# Point mutations in a nanobody against an NFACT RNA-binding domain

The target was an NFACT RNA binding domain-containing protein from Bacillota, and the sequence used may represent a single domain of it. Its site combined an exposed strand edge with neighbouring helical and loop surfaces. The binder was a 125-residue nanobody (VHH), numbered sequentially along its chain rather than by an antibody scheme. All structures and binding effects described here were inferred by computation, not observed in experiments.

Target sequence: MANFQKKLRKKQYWFHVKDIPGSHVILQTTEPTDAEIQEAAEIAAYYSKAQSSAHVQVDYVEVKRVKKPNGAKPGFVIYTGQNSIEVTPQPNKIDQMKL

Starting nanobody: DVQLVESGGGLVQPGGSLRLSCAASGRPISKYNMGWFRQAPGKAREFVVAINSDGGTYDAVSLEGRFTISRDNAKNTVYLQINSLRPEDTAVYYCASGPSNIFIIDDPARGFDYWGQGTLVTVSS

Folding the sequences together gives this model.
Amino acid sequence: MANFQKKLRKKQYWFHVKDIPGSHVILQTTEPTDAEIQEAAEIAAYYSKAQSSAHVQVDYVEVKRVKKPNGAKPGFVIYTGQNSIEVTPQPNKIDQMKL
Amino acid sequence: DVQLVESGGGLVQPGGSLRLSCAASGRPISKYNMGWFRQAPGKAREFVVAINSDGGTYDAVSLEGRFTISRDNAKNTVYLQINSLRPEDTAVYYCASGPSNIFIIDDPARGFDYWGQGTLVTVSS
């Protein structure tokens, strides 16, 4: 049977720490709230080389604006039109979410 | 306590189909990410497919769309439909659960905090 769960169109937002190695975090939602953006950014900061920093810049943008250049290393992407948010990684909060 | 119990594994012929079930307790699957992973003998565990609380799905591209996740929220049960089975699909299949709406592409397992004990699928060569 075909999957019918896609009737309501969700958007995917890509989050990644700026200019340092880290995880690619996807937030899937119809309309992102400030709290959702903060949480996704905190997760990206936690799973990055900046995990111990108090002020981590995290870029985010719709996934459609993120591309992997042909032949690029695994995990390397280019993106345009991003927003940026500054967060402090929250290890206790992330542990409670069990991510 | 959260428990995830997989069932439906067994011995199947190449080209066949199989549906696995994951009965969940302690966590309403309608509010959480649910996913399937697998581990072939001597190999690292690999991501197969997941479904977000809102019904959105994430699939491993290398599996060519042969794996479909679905759920029955009334039974609190998640399913994995496996089509066109191949010998390389032989593995223990694990059901997993995690917080909603976040997916970590480069290491999907980090987004899941509860795991079943697995069900073995063997595809005869």

In the starting model, the binder's CDR3 loop lay along the target strand, with the backbones of Asn101, Phe103 and Ile105 hydrogen-bonded to those of target Gln28, Ile26 and His24, respectively. Other CDR3 residues met target Ser23, Leu27, Ala40, Ile43, Tyr47 and the C-terminal stretch from Met97 to Leu99. From CDR2, Tyr58 reached target Gln28. Each mutant was built on, and compared with, the best design at that point, termed the baseline.

## 1. R110S

Relative to the baseline, R110S was predicted to strongly disfavor complex formation. Arg110, in CDR3, had packed against target Tyr47, whereas the serine mutant could not be placed reliably on the target. Arginine can lay its long chain and flat, charged tip against an aromatic ring, and serine probably lacked the reach to do so. Arg110 was retained.

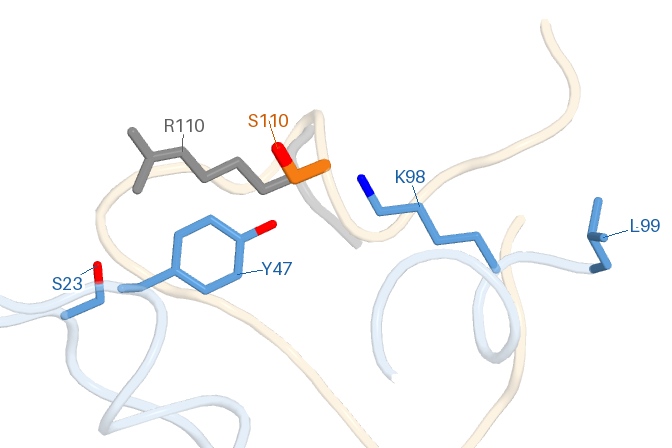
Close-up of R110S near target Ser23, Tyr47, Lys98 and Leu99, with the old side chain in gray, the new one in orange and target residues in blue. Here and below, any dashes link polar atoms that lie close in one sampled model; the discussion ignores those that don't recur across predictions.

## 2. I105L

The I105L variant was predicted to bind the target better. Like isoleucine, leucine at this CDR3 position formed a backbone hydrogen bond with target His24 and packed against His24 and Ile26. The unchanged contacts did not explain the gain, although moving the branch point one carbon away from the backbone may have improved the fit. This mutant became the baseline.

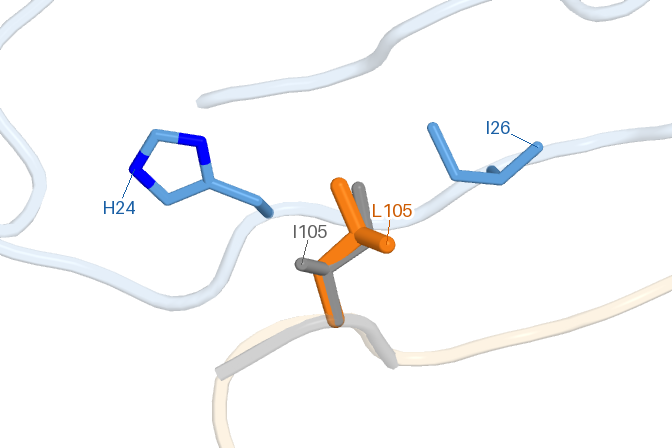
Close-up of I105L with target His24 and Ile26.

## 3. D106L

Carrying D106L, the binder was expected to bind far worse than the baseline. Asp106 of CDR3 had rested against target Ser23 and formed hydrogen bonds to it and to the His24 backbone. With leucine, no dependable binding arrangement emerged. A hydrocarbon side chain cannot accept hydrogen bonds, so the mutation plausibly removed a polar anchor at the end of the paired strand.

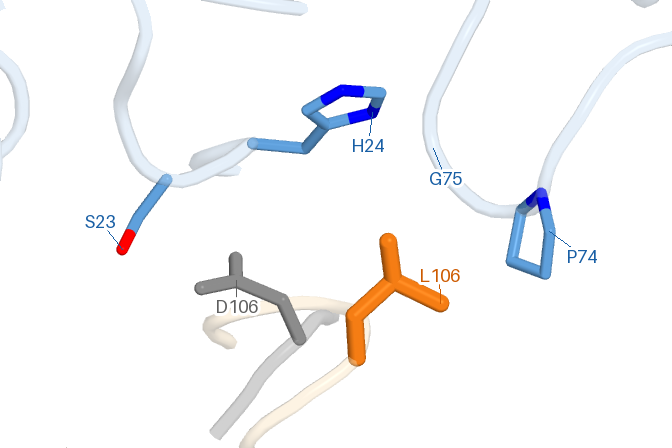
Close-up of D106L with target Ser23, His24, Pro74 and Gly75.

## 4. I104W

Compared with the baseline, I104W appeared in the models to weaken association greatly. Ile104, in the strand-pairing segment of CDR3, had packed against target Tyr47, but the tryptophan mutant had no well-defined position on the target. The large, rigid indole may have been too bulky for a spot where the two backbones ran close together.

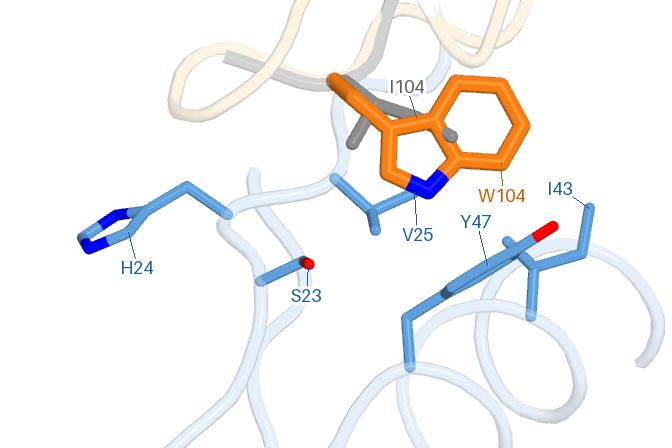
Close-up of I104W with target Ser23, His24, Val25, Ile43 and Tyr47.

## 5. R110G

For the R110G variant, computed binding was much poorer. Glycine removed the side chain that had lain against target Tyr47, and the complex could not be modelled with confidence. Added flexibility in CDR3 may have contributed, but the similar result with serine pointed to the missing arginine as the shared cause.

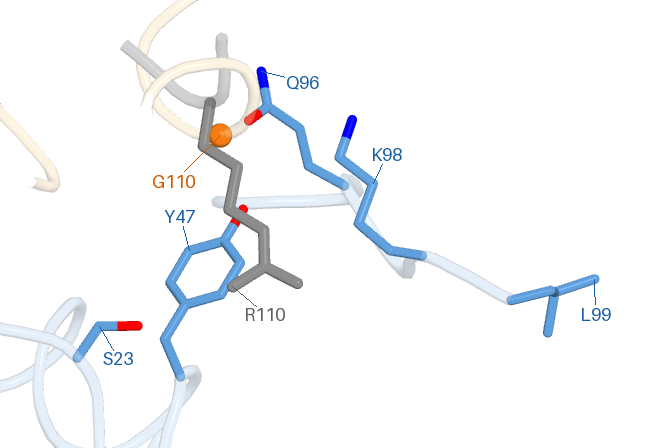
Close-up of R110G with target Ser23, Tyr47, Gln96, Lys98 and Leu99.

## 6. R110L

With R110L, the binder was predicted to bind far less well than the baseline. Leucine kept the contact with target Tyr47 and added one with target Leu99, while binder Asp54 came to lie against target Lys10. However, binder Asp106 lost its hydrogen bond to target Ser23. Hydrophobic contact with the tyrosine therefore seemed insufficient, and arginine's charge or length may also have supported the adjacent polar contacts.

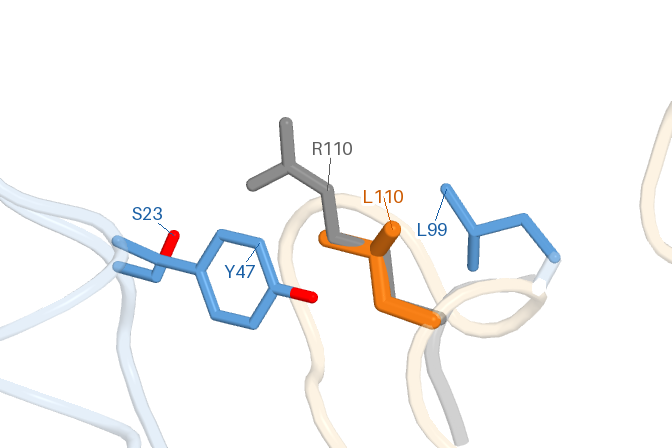
Close-up of R110L with target Ser23, Tyr47 and Leu99.

## 7. I102M

Relative to the baseline, I102M was computed to disfavor complex formation. Ile102 of CDR3 had sat against target Leu27 on the strand and Ala40 and Ile43 on the helix. Methionine kept these partners and extended to target Glu39, and binder Asp54 gained contact with target Lys10. The wider contacts did not account for the decline, but a compact, branched side chain may have suited this hydrophobic patch better than a flexible one.

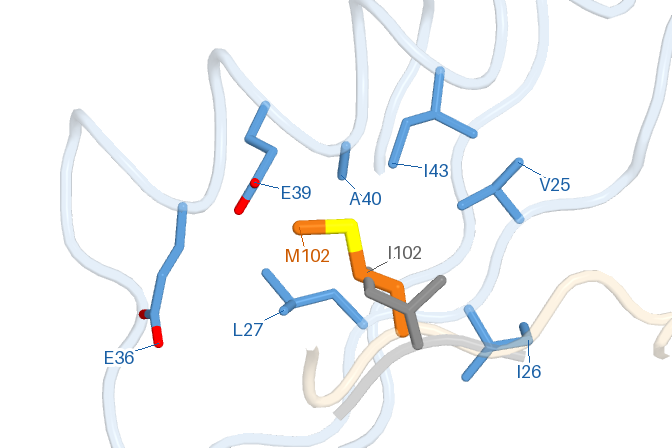
Close-up of I102M with target Leu27, Glu39, Ala40 and Ile43 among the residues shown.

## 8. L105G

The L105G variant was expected to bind the target far worse. Leu105 had covered target His24 and Ile26 while pairing with the His24 backbone, and its replacement left no credible model of the complex. Glycine can still make backbone hydrogen bonds, but it offers no side-chain packing and tends to destabilize strands, either of which could have loosened the pairing.

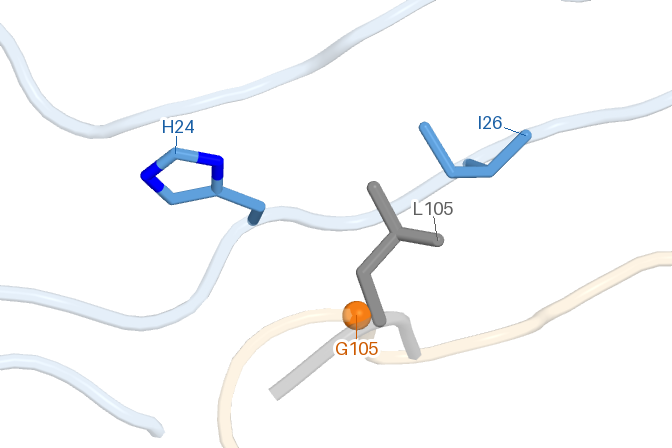
Close-up of L105G with target His24 and Ile26.

## 9. Y58L

Carrying Y58L, the binder had weaker predicted binding than the baseline. In the baseline model, Tyr58 of CDR2 was hydrogen-bonded to target Gln12, whereas leucine made no persistent contact with the target. The binder also shifted: its Pro99 gained contact with target Met97, and its Ile102 exchanged target Leu27 for Glu39. The tyrosine's reach and hydroxyl group probably helped to orient the nanobody.

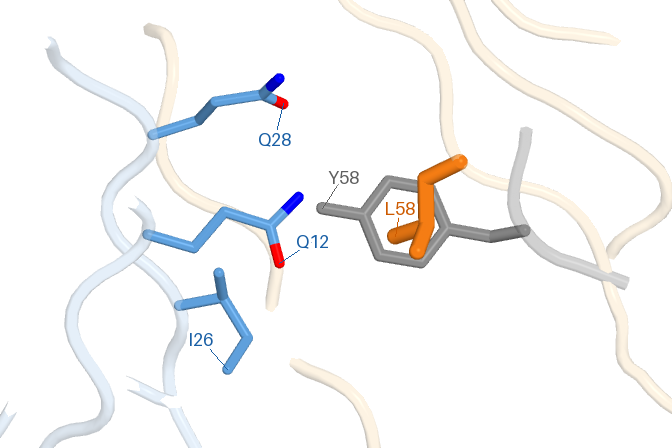
Close-up of Y58L with target Gln12, Ile26 and Gln28.

## 10. L105Q

Against the baseline, L105Q was predicted to make association less favorable. Glutamine preserved the backbone hydrogen bond and packing with target His24 but no longer packed against target Ile26. Its polar amide was presumably a poor partner for that aliphatic side chain, suggesting that hydrophobic cover of the strand mattered in addition to backbone pairing.

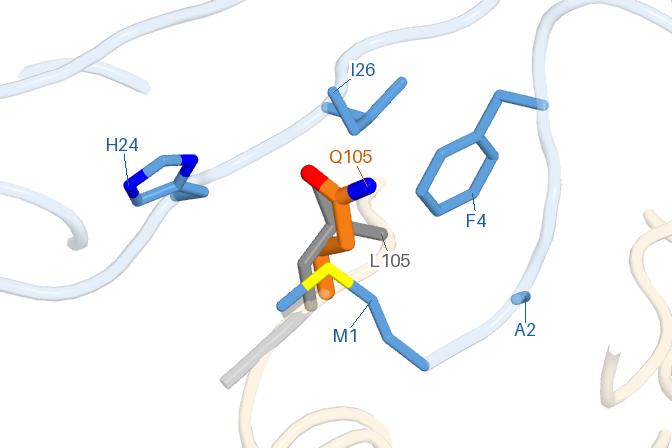
Close-up of L105Q with target Met1, Ala2, Phe4, His24 and Ile26.

## 11. F112E

Modelled binding of the F112E variant was much worse. Phe112 of CDR3 had only grazed target Lys98 and Leu99, yet the glutamate mutant failed to settle into a reliable complex. Such marginal contacts did not explain so large an effect. The aromatic ring may instead have supported the CDR3 conformation from within the nanobody, a role that a charged side chain would fill poorly.

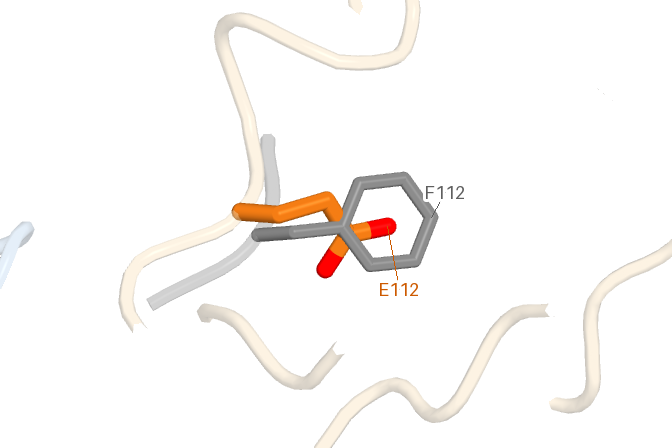
Close-up of F112E, with no target residue near enough to be drawn.

## 12. L105M

With L105M, the binder was expected to bind less well than the baseline. Methionine retained leucine's contacts with target His24 and Ile26, including the backbone hydrogen bond, and also reached target Phe4. Elsewhere, binder Asp54 and Tyr58 gained packing against target Lys10 and Gln28, respectively, and binder Ile102 moved from target Leu27 to Glu39. Hydrophobicity alone was apparently not enough at position 105, where leucine's shape may have fitted more closely.

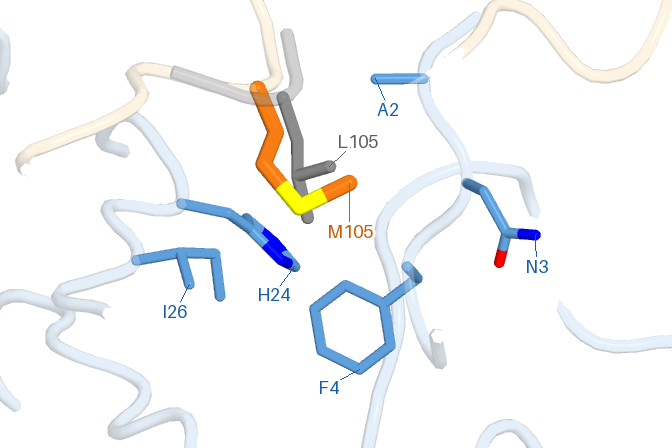
Close-up of L105M with target Ala2, Asn3, Phe4, His24 and Ile26.

## 13. D106Q

Relative to the baseline, D106Q seemed from the computed complex to disfavor binding. Glutamine still hydrogen-bonded to the backbone of target His24 and packed against Ser23 and His24, but aspartate's hydrogen bond to Ser23 was lost. The binder shifted, bringing its Ile102 against target Glu39. A neutral amide thus appeared to be a partial substitute, more tolerable than leucine but less suitable than the short carboxylate.

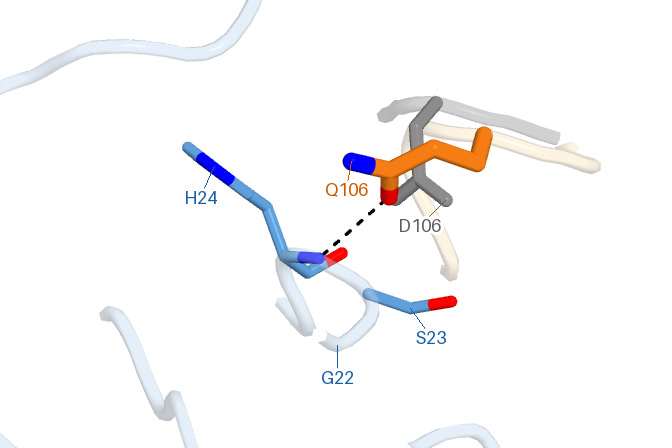
Close-up of D106Q with target Gly22, Ser23 and His24.

## 14. F112D

The F112D variant was predicted to bind the target far more weakly. As with glutamate, replacing the phenylalanine that brushed target Lys98 and Leu99 left the binder's placement uncertain. Neither acid showed any benefit from the nearby target lysine. Both results were consistent with a structural role for the ring, although its loss could not be separated from the introduction of negative charge.

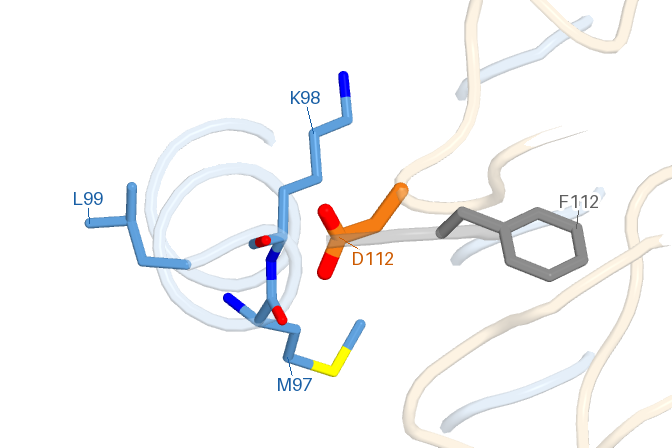
Close-up of F112D with target Met97, Lys98 and Leu99.

## 15. R110H

Carrying R110H, the binder fell far below the baseline in computed binding. Histidine packed against target Met97 instead of Tyr47, and the binder moved on the target surface. Being shorter than arginine and mostly uncharged at neutral pH, it presumably could not reproduce the interaction with the tyrosine, despite its flat ring.

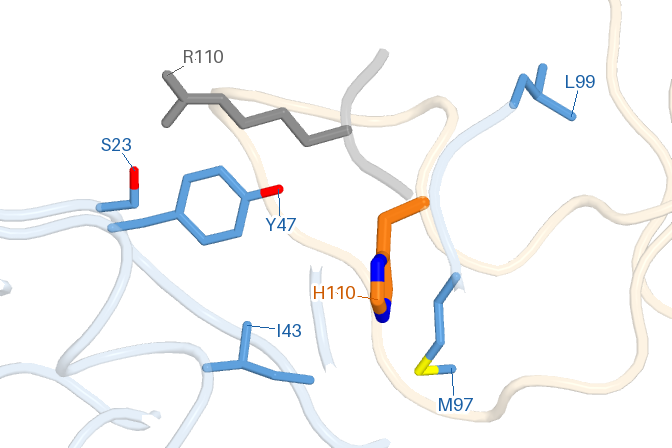
Close-up of R110H with target Ser23, Ile43, Tyr47, Met97 and Leu99.

## 16. S53D

Relative to the baseline, S53D was predicted to strongly favor complex formation. Ser53 of CDR2 had formed a hydrogen bond with target Lys10, whereas aspartate packed against this loop lysine and formed a salt bridge with it. Binder Asp54 also packed against Lys10, and binder Tyr58 against target Gln28, while binder Ile102 lost contact with target Leu27. The Asp54 and Tyr58 contacts had also appeared in the less favorable L105M mutant, making the charge pair the likeliest source of the gain. The design carrying I105L+S53D became the baseline.

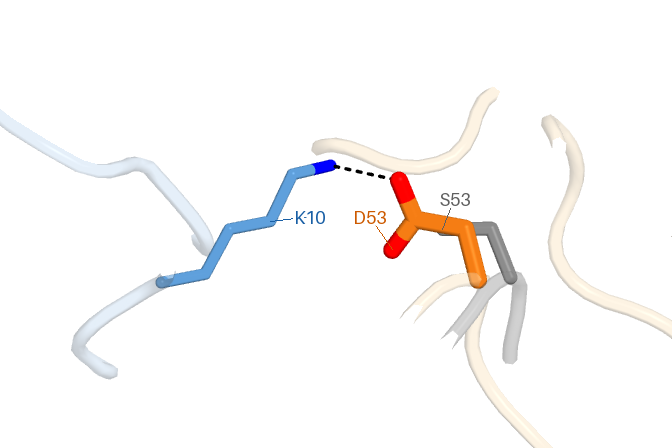
Close-up of S53D with target Lys10.

## 17. R110K

The R110K variant was expected to bind the target worse. Lysine packed against target Tyr47 as arginine had, so the contacts alone did not explain the difference. The penalty was milder than for the other replacements at this position, although those had been made on earlier baselines. A long, positive side chain seemed to meet part of the requirement, with arginine's flat guanidinium group perhaps lying better against the ring.

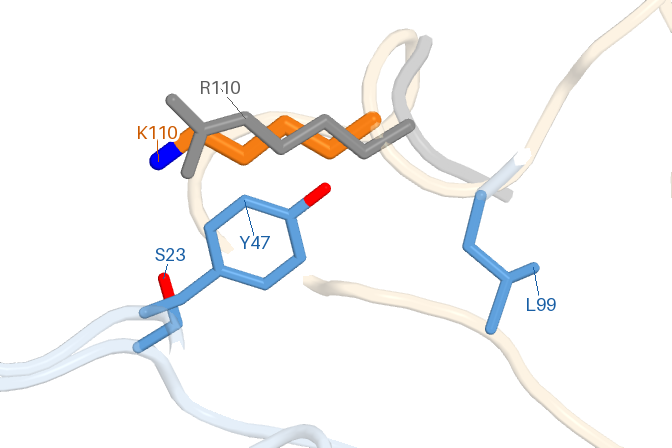
Close-up of R110K with target Ser23, Tyr47 and Leu99.

## 18. G111D

With G111D, the binder was modelled as binding far worse than the baseline. Gly111 of CDR3 had made only glancing contact with target Leu99, and the aspartate mutant yielded no trustworthy complex. The loop may have needed a backbone conformation that glycine adopts easily, or there may have been no room for a charged group beside the leucine.

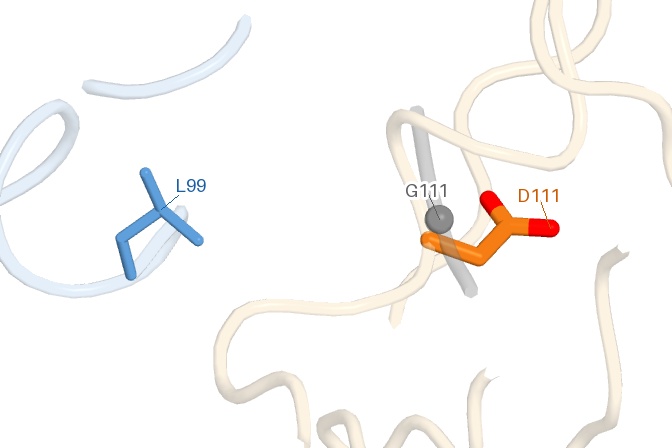
Close-up of G111D with target Leu99.

## 19. I102M

On the baseline containing Asp53, I102M was predicted to disfavor complex formation. Ile102 had packed against target Val25, Ala40 and Ile43. Methionine kept the latter two but exchanged Val25 for Leu27 and Glu39, and binder Asp54 no longer packed against target Lys10. The same outcome on two backgrounds supported a preference for the more compact isoleucine, which was retained.

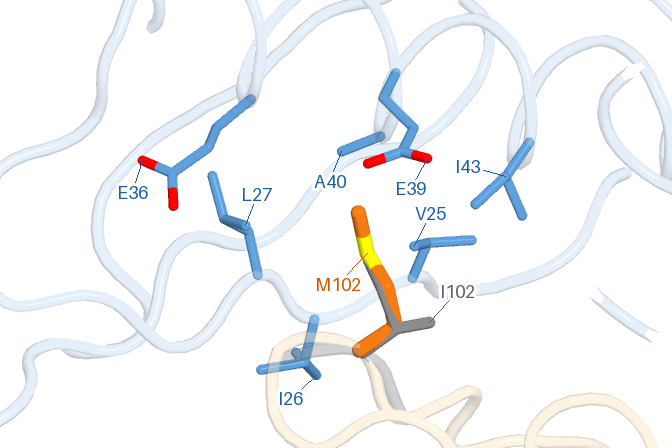
Close-up of I102M with target Val25, Leu27, Glu39, Ala40 and Ile43 among the residues shown.

## Final design and preferences of the site

The best design carried I105L+S53D. Its predicted binding was far better than that of the starting nanobody, and its interface was modelled with confidence.

Final nanobody: DVQLVESGGGLVQPGGSLRLSCAASGRPISKYNMGWFRQAPGKAREFVVAINDDGGTYDAVSLEGRFTISRDNAKNTVYLQINSLRPEDTAVYYCASGPSNIFILDDPARGFDYWGQGTLVTVSS

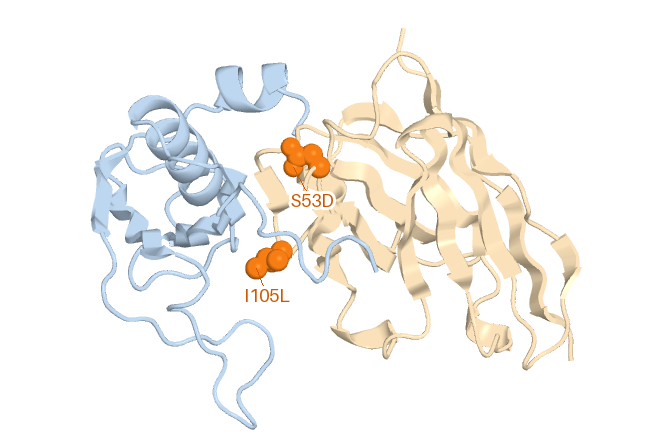
The whole final complex, with the target in pale blue, the binder in pale orange and the side chains that differ from the start as orange spheres.

The predictions favored a CDR3 that paired, through the backbones of binder residues 101, 103 and 105, with target Gln28, Ile26 and His24. Medium-sized, branched hydrophobic side chains suited this segment: Ile102 against target Val25, Ala40 and Ile43, Ile104 against target Tyr47, and Leu105 over target His24 and Ile26. Just beyond it, the models preferred a short acid at binder position 106 for target Ser23 and the His24 backbone, and arginine at position 110 for target Tyr47.

In CDR2, the predictions favored aspartate at position 53, paired with target Lys10, and tyrosine at position 58, hydrogen-bonded to target Gln12 and Gln28. Binder Asn52, Asp54 and Ser100 completed this polar region through hydrogen bonds to target Gln28, the Arg9 and Lys10 backbone, and Lys10, respectively, but were not varied.

The models disfavored methionine at binder positions 102 and 105, tryptophan at 104, glycine or glutamine at 105, loss of the acid at 106, leucine at 58 and every replacement tried for Arg110. They also argued against acids in place of Gly111 or Phe112, even though these residues scarcely met the target. Reaching more target residues was not sufficient, and the predictions instead favored a close hydrophobic fit along the strand and a negative charge placed at target Lys10.